The target is the bacterial RNA polymerase subunit sigma-24.

Target sequence: MTDAHQFEAFVRRYQDMVFATAVRLLGNPTEAEDVAQTVFLRAFQRFDAIGSSPTAAGWLKTVTRNACLNHLSRYRSRWRFFSELARADASTAESPGSPGNNEEMALLSDRSPAVELEEADRREHLERALRRLPDHQRVPLVLFHFEEASYQEIAETLGVSVGKVKTDIHRGREALRTLLPDYAPR

Starting binder: QDYDDAEARFFFKLFLKLMLDIIEDYLENPDGDGSIEDLPENIRKLREKLKEYKEARKRARERAREERRR

Predicted structure:
Amino acid sequence: MTDAHQFEAFVRRYQDMVFATAVRLLGNPTEAEDVAQTVFLRAFQRFDAIGSSPTAAGWLKTVTRNACLNHLSRYRSRWRFFSELARADASTAESPGSPGNNEEMALLSDRSPAVELEEADRREHLERALRRLPDHQRVPLVLFHFEEASYQEIAETLGVSVGKVKTDIHRGREALRTLLPDYAPR
Amino acid sequence: QDYDDAEARFFFKLFLKLMLDIIEDYLENPDGDGSIEDLPENIRKLREKLKEYKEARKRARERAREERRR
């Protein structure tokens, strides 16, 4: 089973996806480098089981996400503390409030068919802007828009309420609009 | 510098290339001296050496900047 040529093809196919996912979630390229190295070590150890599987890409994406979230565990402790404060308020007056009507158009669809020649430039600016967000906004926003997790899944993963997830994603989108005024949704 | 992203990507791909070379040598040359159990340690040593190289390079850059600012 494990064949050096097969594993090399697997690495070349996914190396950019793994690194990009790690940078988005961690917000720090040096930390992303280290986590991404660990991901491929784990992939080698499991390659006999997953290397020719049609689900290999999904498995690798899950491993990458989990490795990043484990790396952020010290930040997750801060999130759990904040969530406990919300529960101590008893009513959890986190009004889910106010997702804007155009939020999907602003981020989900970045559909800019009219500006194809600037598509690479826009993505680069978005990636940099994501790194400037605080962890509690960047992480749920990345999980929602890039990893396509539901609000409920994100809430369970991060140990916070669904209302908190919605609020942090909304605030992350607003912050991105400020950081990307020329490329914000129209 | 503004190239932290590019530098991290470069070293990540360098690690992958060197890791693949180690794995290839092990899998294609089963001469009985290496074992699959040694592979994680050899790769750990690679990670350490790359970290040492990156730190040495960083210190060299800092010395060069200090000398130019005089």

All structures and binding effects here were computed rather than measured, so any of them could be mistaken.

The Leu27Val+Arg47Tyr change seemed to hurt predicted binding. The binder's Leu27 had rested against target Thr2 and Ala4, while its Arg47 had formed a salt bridge with target Asp34 and hydrogen bonds to that residue's backbone, Gln37 and Thr38. Neither replacement held a steady contact, the binder shifted, and its Lys51 also lost a salt bridge to Asp34. The starting sequence remained the working design.

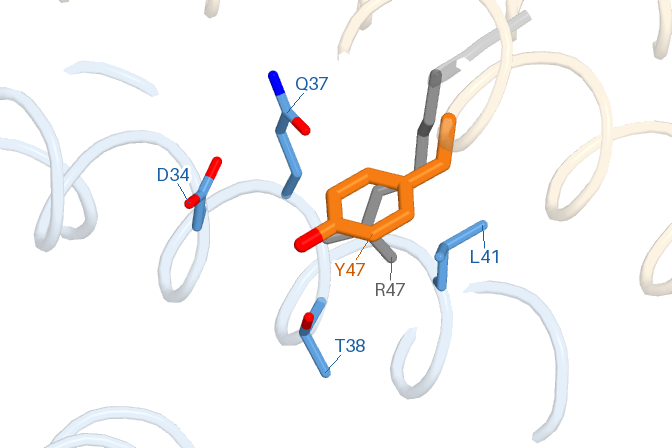
Arg47Tyr near target Asp34, Gln37, Thr38 and Leu41, with the old side chain gray, the new one orange and target residues blue. Here and below, any dashes link polar atoms that lie close in one sampled model; the text counts only contacts that most of the models share.

Mutant Leu20Tyr+Glu28Pro had far lower predicted affinity than the working design, and no reliable bound arrangement emerged. Leu20, in the binder's first helix, had nestled against target Phe7, Glu8 and Val11, while Glu28 had no lasting contact. Tyrosine may have been too bulky there, or proline may have disrupted the helix.

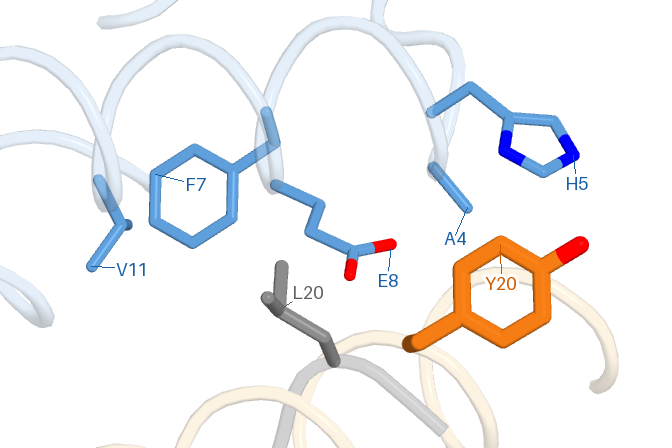
Leu20Tyr beside target Ala4, Phe7, Glu8 and Val11.

Modelling placed Leu20Arg+Arg47Trp far below the working design, again without a trustworthy complex. One swap put a charge where leucine had met the target's greasy Phe7 and Val11, and the other removed the arginine that paired with target Asp34. Either could have been costly.

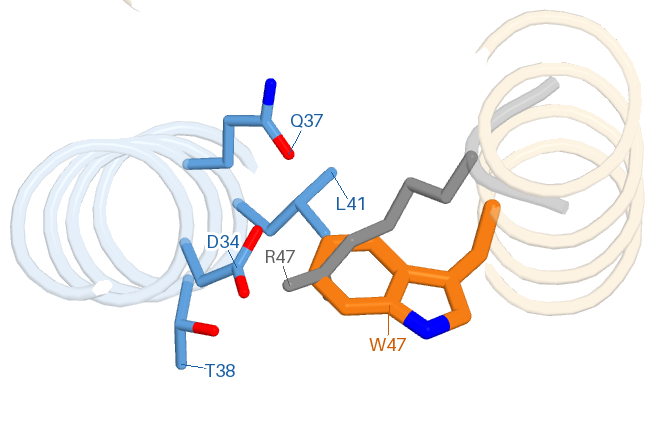
Arg47Trp near target Asp34, Gln37, Thr38 and Leu41.

The Asp5Tyr+Glu24Lys change seemed to help predicted binding. Binder position 5 gave up a salt bridge with target Arg131 and instead lay against target Phe19, Val23 and Pro29, a nonpolar patch suited to an aromatic ring. Position 24 traded contact with target Ala4 for a salt bridge to target Glu8. Both were plausible gains, and this mutant became the working design.

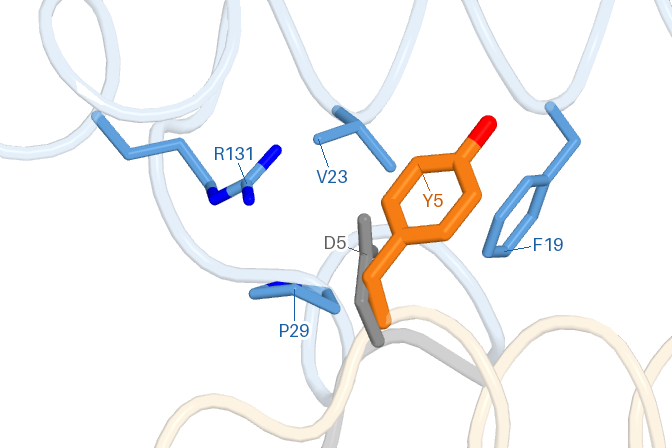
Asp5Tyr among target Phe19, Val23, Pro29 and Arg131.

Mutant Phe12Tyr+Arg47Tyr bound less well than the working design in the prediction. The binder's Phe12 had sat among target Gln15, Phe19, Ala36, Gln37 and Phe40. Tyrosine added a hydrogen bond to the Gln15 backbone but lost Gln37 and Phe40, perhaps repositioning to accommodate its hydroxyl. Binder Tyr47 again kept none of arginine's contacts, and Lys24 lost its bridge to target Glu8, so the blame could not be pinned on one swap.

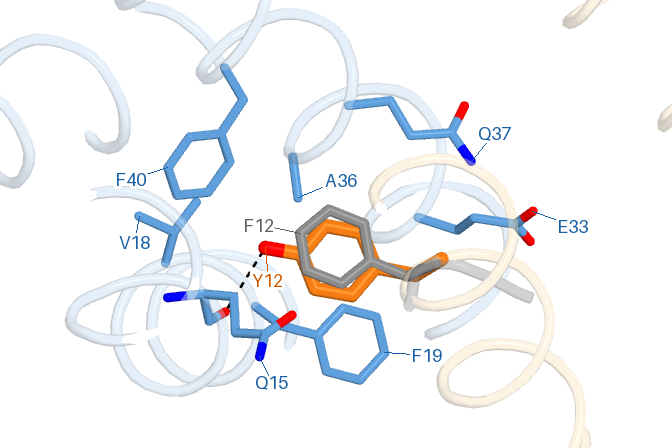
Phe12Tyr surrounded by target Gln15, Phe19, Ala36, Gln37 and Phe40.

The calculation put Tyr3Asp+Ala8Ser level with the working design, which was kept. Binder position 3 had no steady contact either way. Ser8 retained alanine's packing against target Phe19 and Pro29 and added hydrogen bonds to target Glu33 and the backbone of Pro29 and Thr30. Those bonds may only have repaid the cost of taking a hydroxyl out of water.

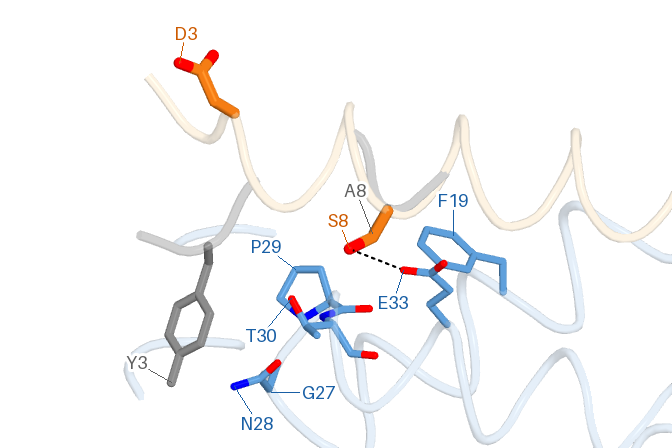
Ala8Ser and Tyr3Asp, with target Phe19, Pro29, Thr30 and Glu33.

The Phe11His+Lys24Glu change appeared to weaken modelled binding. Binder position 11 only grazed target Glu33 with either side chain. Returning position 24 to glutamate restored contact with target Ala4 but gave up the salt bridge to target Glu8. That suggested the lysine was useful, although the histidine could also have mattered.

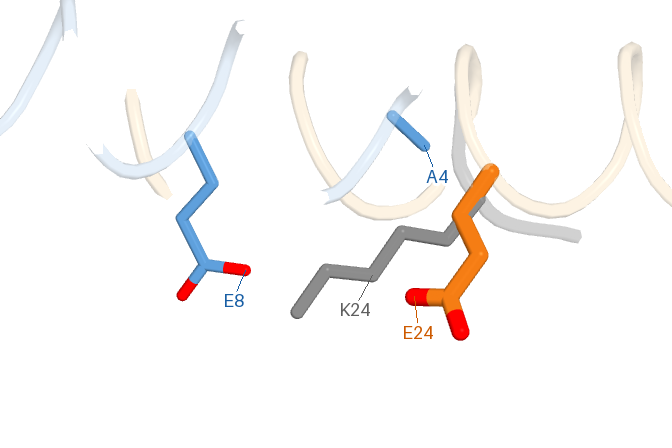
Lys24Glu beside target Ala4 and Glu8.

For mutant Tyr3Phe+Lys13Arg, predicted affinity was similar to that of the working design, and neither swap was retained. Binder position 3 still had no regular partner. Arg13 did what lysine had done, leaning on target Gln15 and pairing with target Asp16, so either long, positive side chain seemed adequate.

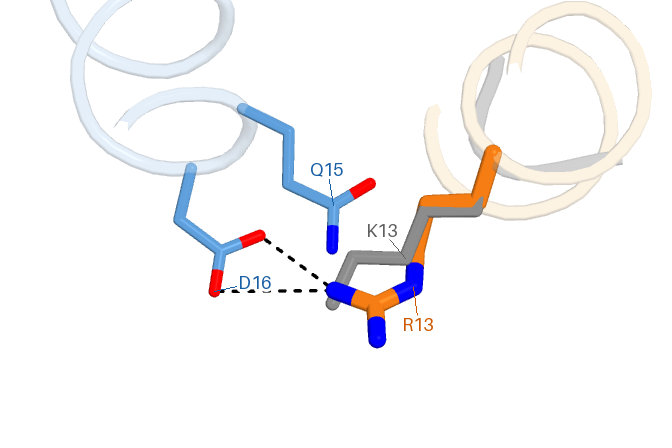
Lys13Arg next to target Gln15 and Asp16.

Modelling ranked Glu28Ala+Pro40Leu above the working design. In the binder's second helix, Leu40 reached target Gln45, where proline had made no steady contact. Position 28 stayed off the interface, and binder Phe15 lost its contact with target Leu41. Leucine and alanine both favor helices, so a steadier fold may have contributed alongside the new packing. Both swaps entered the working design.

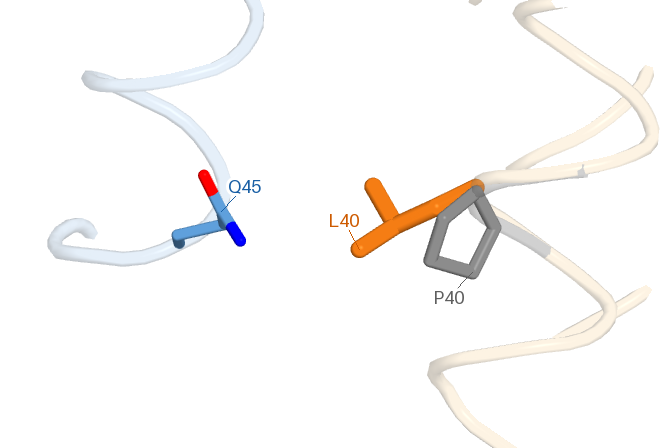
Pro40Leu beside target Gln45.

The Leu20Ile+Glu67Ala change seemed to do nothing for predicted binding and was left out. The binder's Ile20 met the same target residues as leucine, Phe7, Glu8 and Val11, as might be expected from a hydrophobic side chain of equal size. Binder Leu16 lost touch with target Gln15, and position 67 had no steady contact before or after.

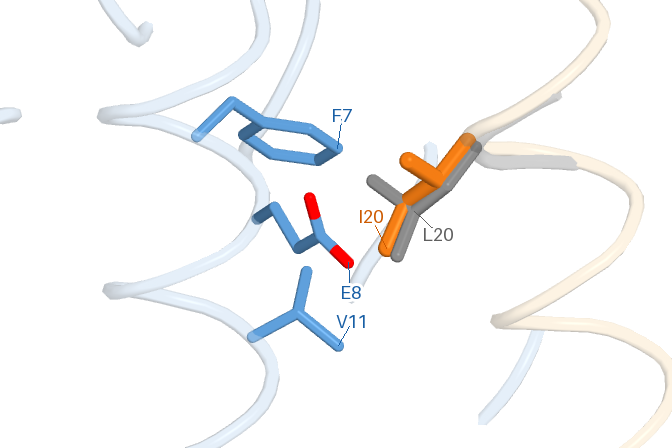
Leu20Ile against target Phe7, Glu8 and Val11.

Mutant Tyr5Leu+Glu7Asp roughly matched the working design in computed affinity, so it did not take over. The binder's Leu5 covered target Phe19, Val23 and Pro29 as tyrosine had, and position 7 remained uninvolved. This patch apparently needed nonpolar bulk, with no special requirement for a ring or hydroxyl.

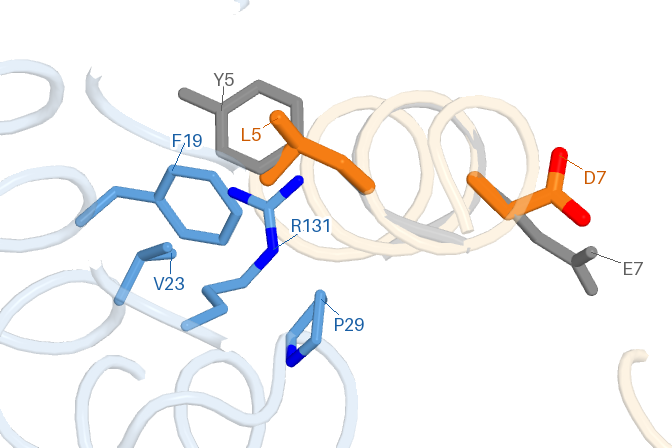
Tyr5Leu and Glu7Asp, with target Phe19, Val23, Pro29 and Arg131.

The prediction put Asp4Thr+Arg47Trp below the working design. Binder position 4 only brushed target Pro29 in both forms. Trp47 kept a hydrogen bond to target Gln37 but lost Asp34 and Thr38, having neither arginine's charge nor its several hydrogen-bond donors. The binder's Tyr3 backbone gained a hydrogen bond to target Thr30, but its Asp2 lost a salt bridge with target Arg128 and its Tyr5 came off Pro29.

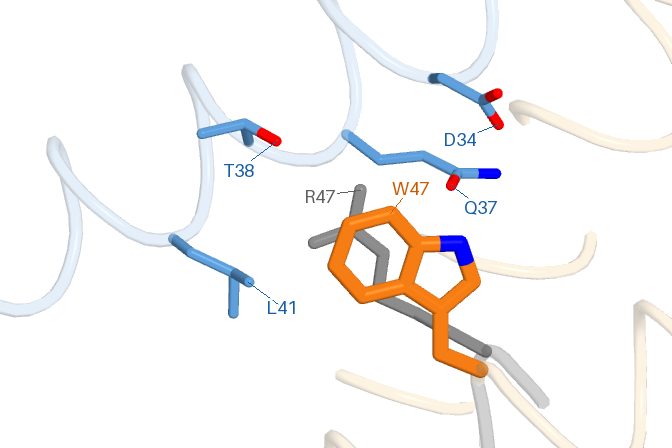
Arg47Trp with target Asp34, Gln37, Thr38 and Leu41.

The Phe11Leu+Arg47Ile change seemed to lower predicted affinity. The binder's Leu11 settled against target Glu33, and its Lys54 picked up a salt bridge with target Asp34. Ile47, however, could only rest on target Gln37, with none of arginine's polar bonds. Every mutant lacking Arg47 had fallen behind, which pointed to that residue even though it was never swapped alone.

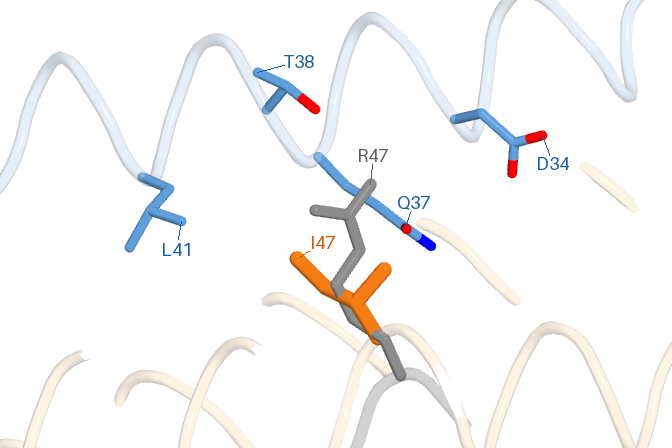
Arg47Ile near target Asp34, Gln37, Thr38 and Leu41.

Mutant Ala8Asp+Leu20Lys had much lower predicted affinity than the working design. The binder's Asp8 hydrogen-bonded to target Thr30 but lost Phe19 and brought a negative charge close to target Glu33. Its Lys20 still touched target Glu8 and Val11 but no longer Phe7. The salt bridges from binder Asp2 and Lys24 also disappeared. Both swaps put charge into largely nonpolar packing, a likely reason for the drop.

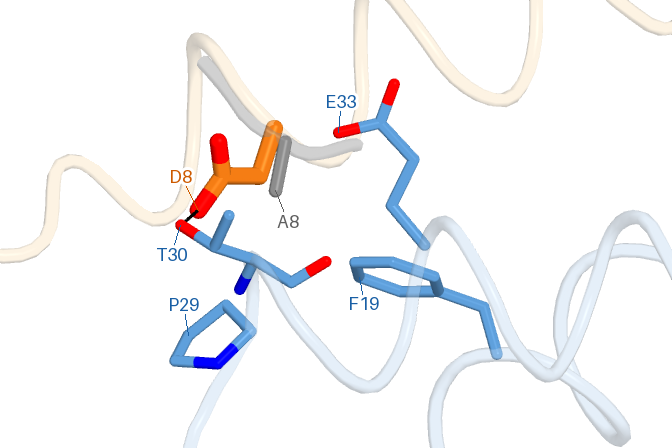
Ala8Asp among target Phe19, Pro29, Thr30 and Glu33.

Modelling placed Asp2Gly+Leu27Phe level with the working design, which stayed as it was. Glycine gave up the binder's salt bridges to target Arg128 and Arg131. The larger Phe27 exchanged target Ala4 for Met1, Thr2 and Phe44, and binder Leu40 also reached Phe44. A loss and a gain may have cancelled, or neither may have mattered much.

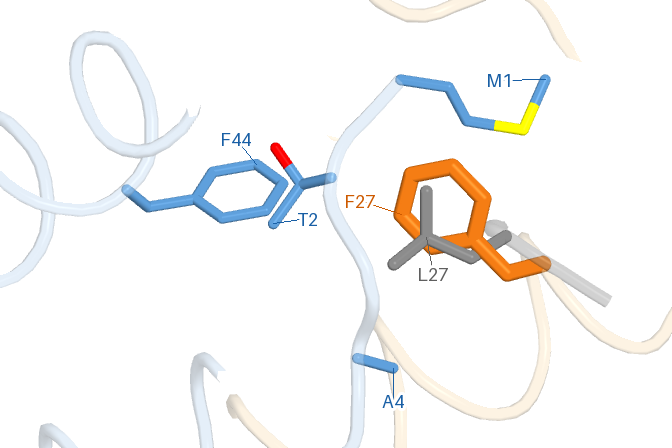
Leu27Phe near target Met1, Thr2, Ala4 and Phe44.

The best design overall carried Asp5Tyr+Glu24Lys+Glu28Ala+Pro40Leu. It was predicted to bind far better than the starting sequence, with a confidently modelled interface.

Final binder: QDYDYAEARFFFKLFLKLMLDIIKDYLANPDGDGSIEDLLENIRKLREKLKEYKEARKRARERAREERRR

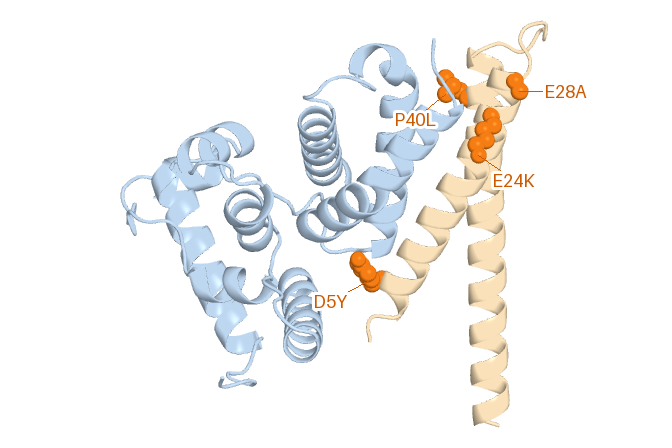
The whole final complex, with the target pale blue, the binder pale orange and side chains that differ from the start as orange spheres.

For this target, the predictions favored a hydrophobic stripe along the binder's first helix: tyrosine or leucine at 5, a small uncharged residue at 8, phenylalanine at 12, and leucine or isoleucine at 20. Binder Leu16, Met19 and Ile23 filled out that stripe over target Phe7, Val11, Phe40 and Phe44, though they were never varied. On the second helix, Leu39 and Ile43 added packing, and the favored design had leucine at 40 against target Gln45.

Around that core, the predictions favored positive side chains facing the target's acids: lysine at 24 for Glu8, lysine or arginine at 13 for Asp16, and especially arginine at 47 for Asp34 and the neighboring Gln37 and Thr38. Binder positions 3, 7 and 67 looked tolerant. Bearing in mind that every swap was tested with a partner, the things to avoid were a negative charge at 8 or 24, tyrosine at 12, a charged or aromatic residue at 20, and an aromatic or aliphatic replacement for Arg47.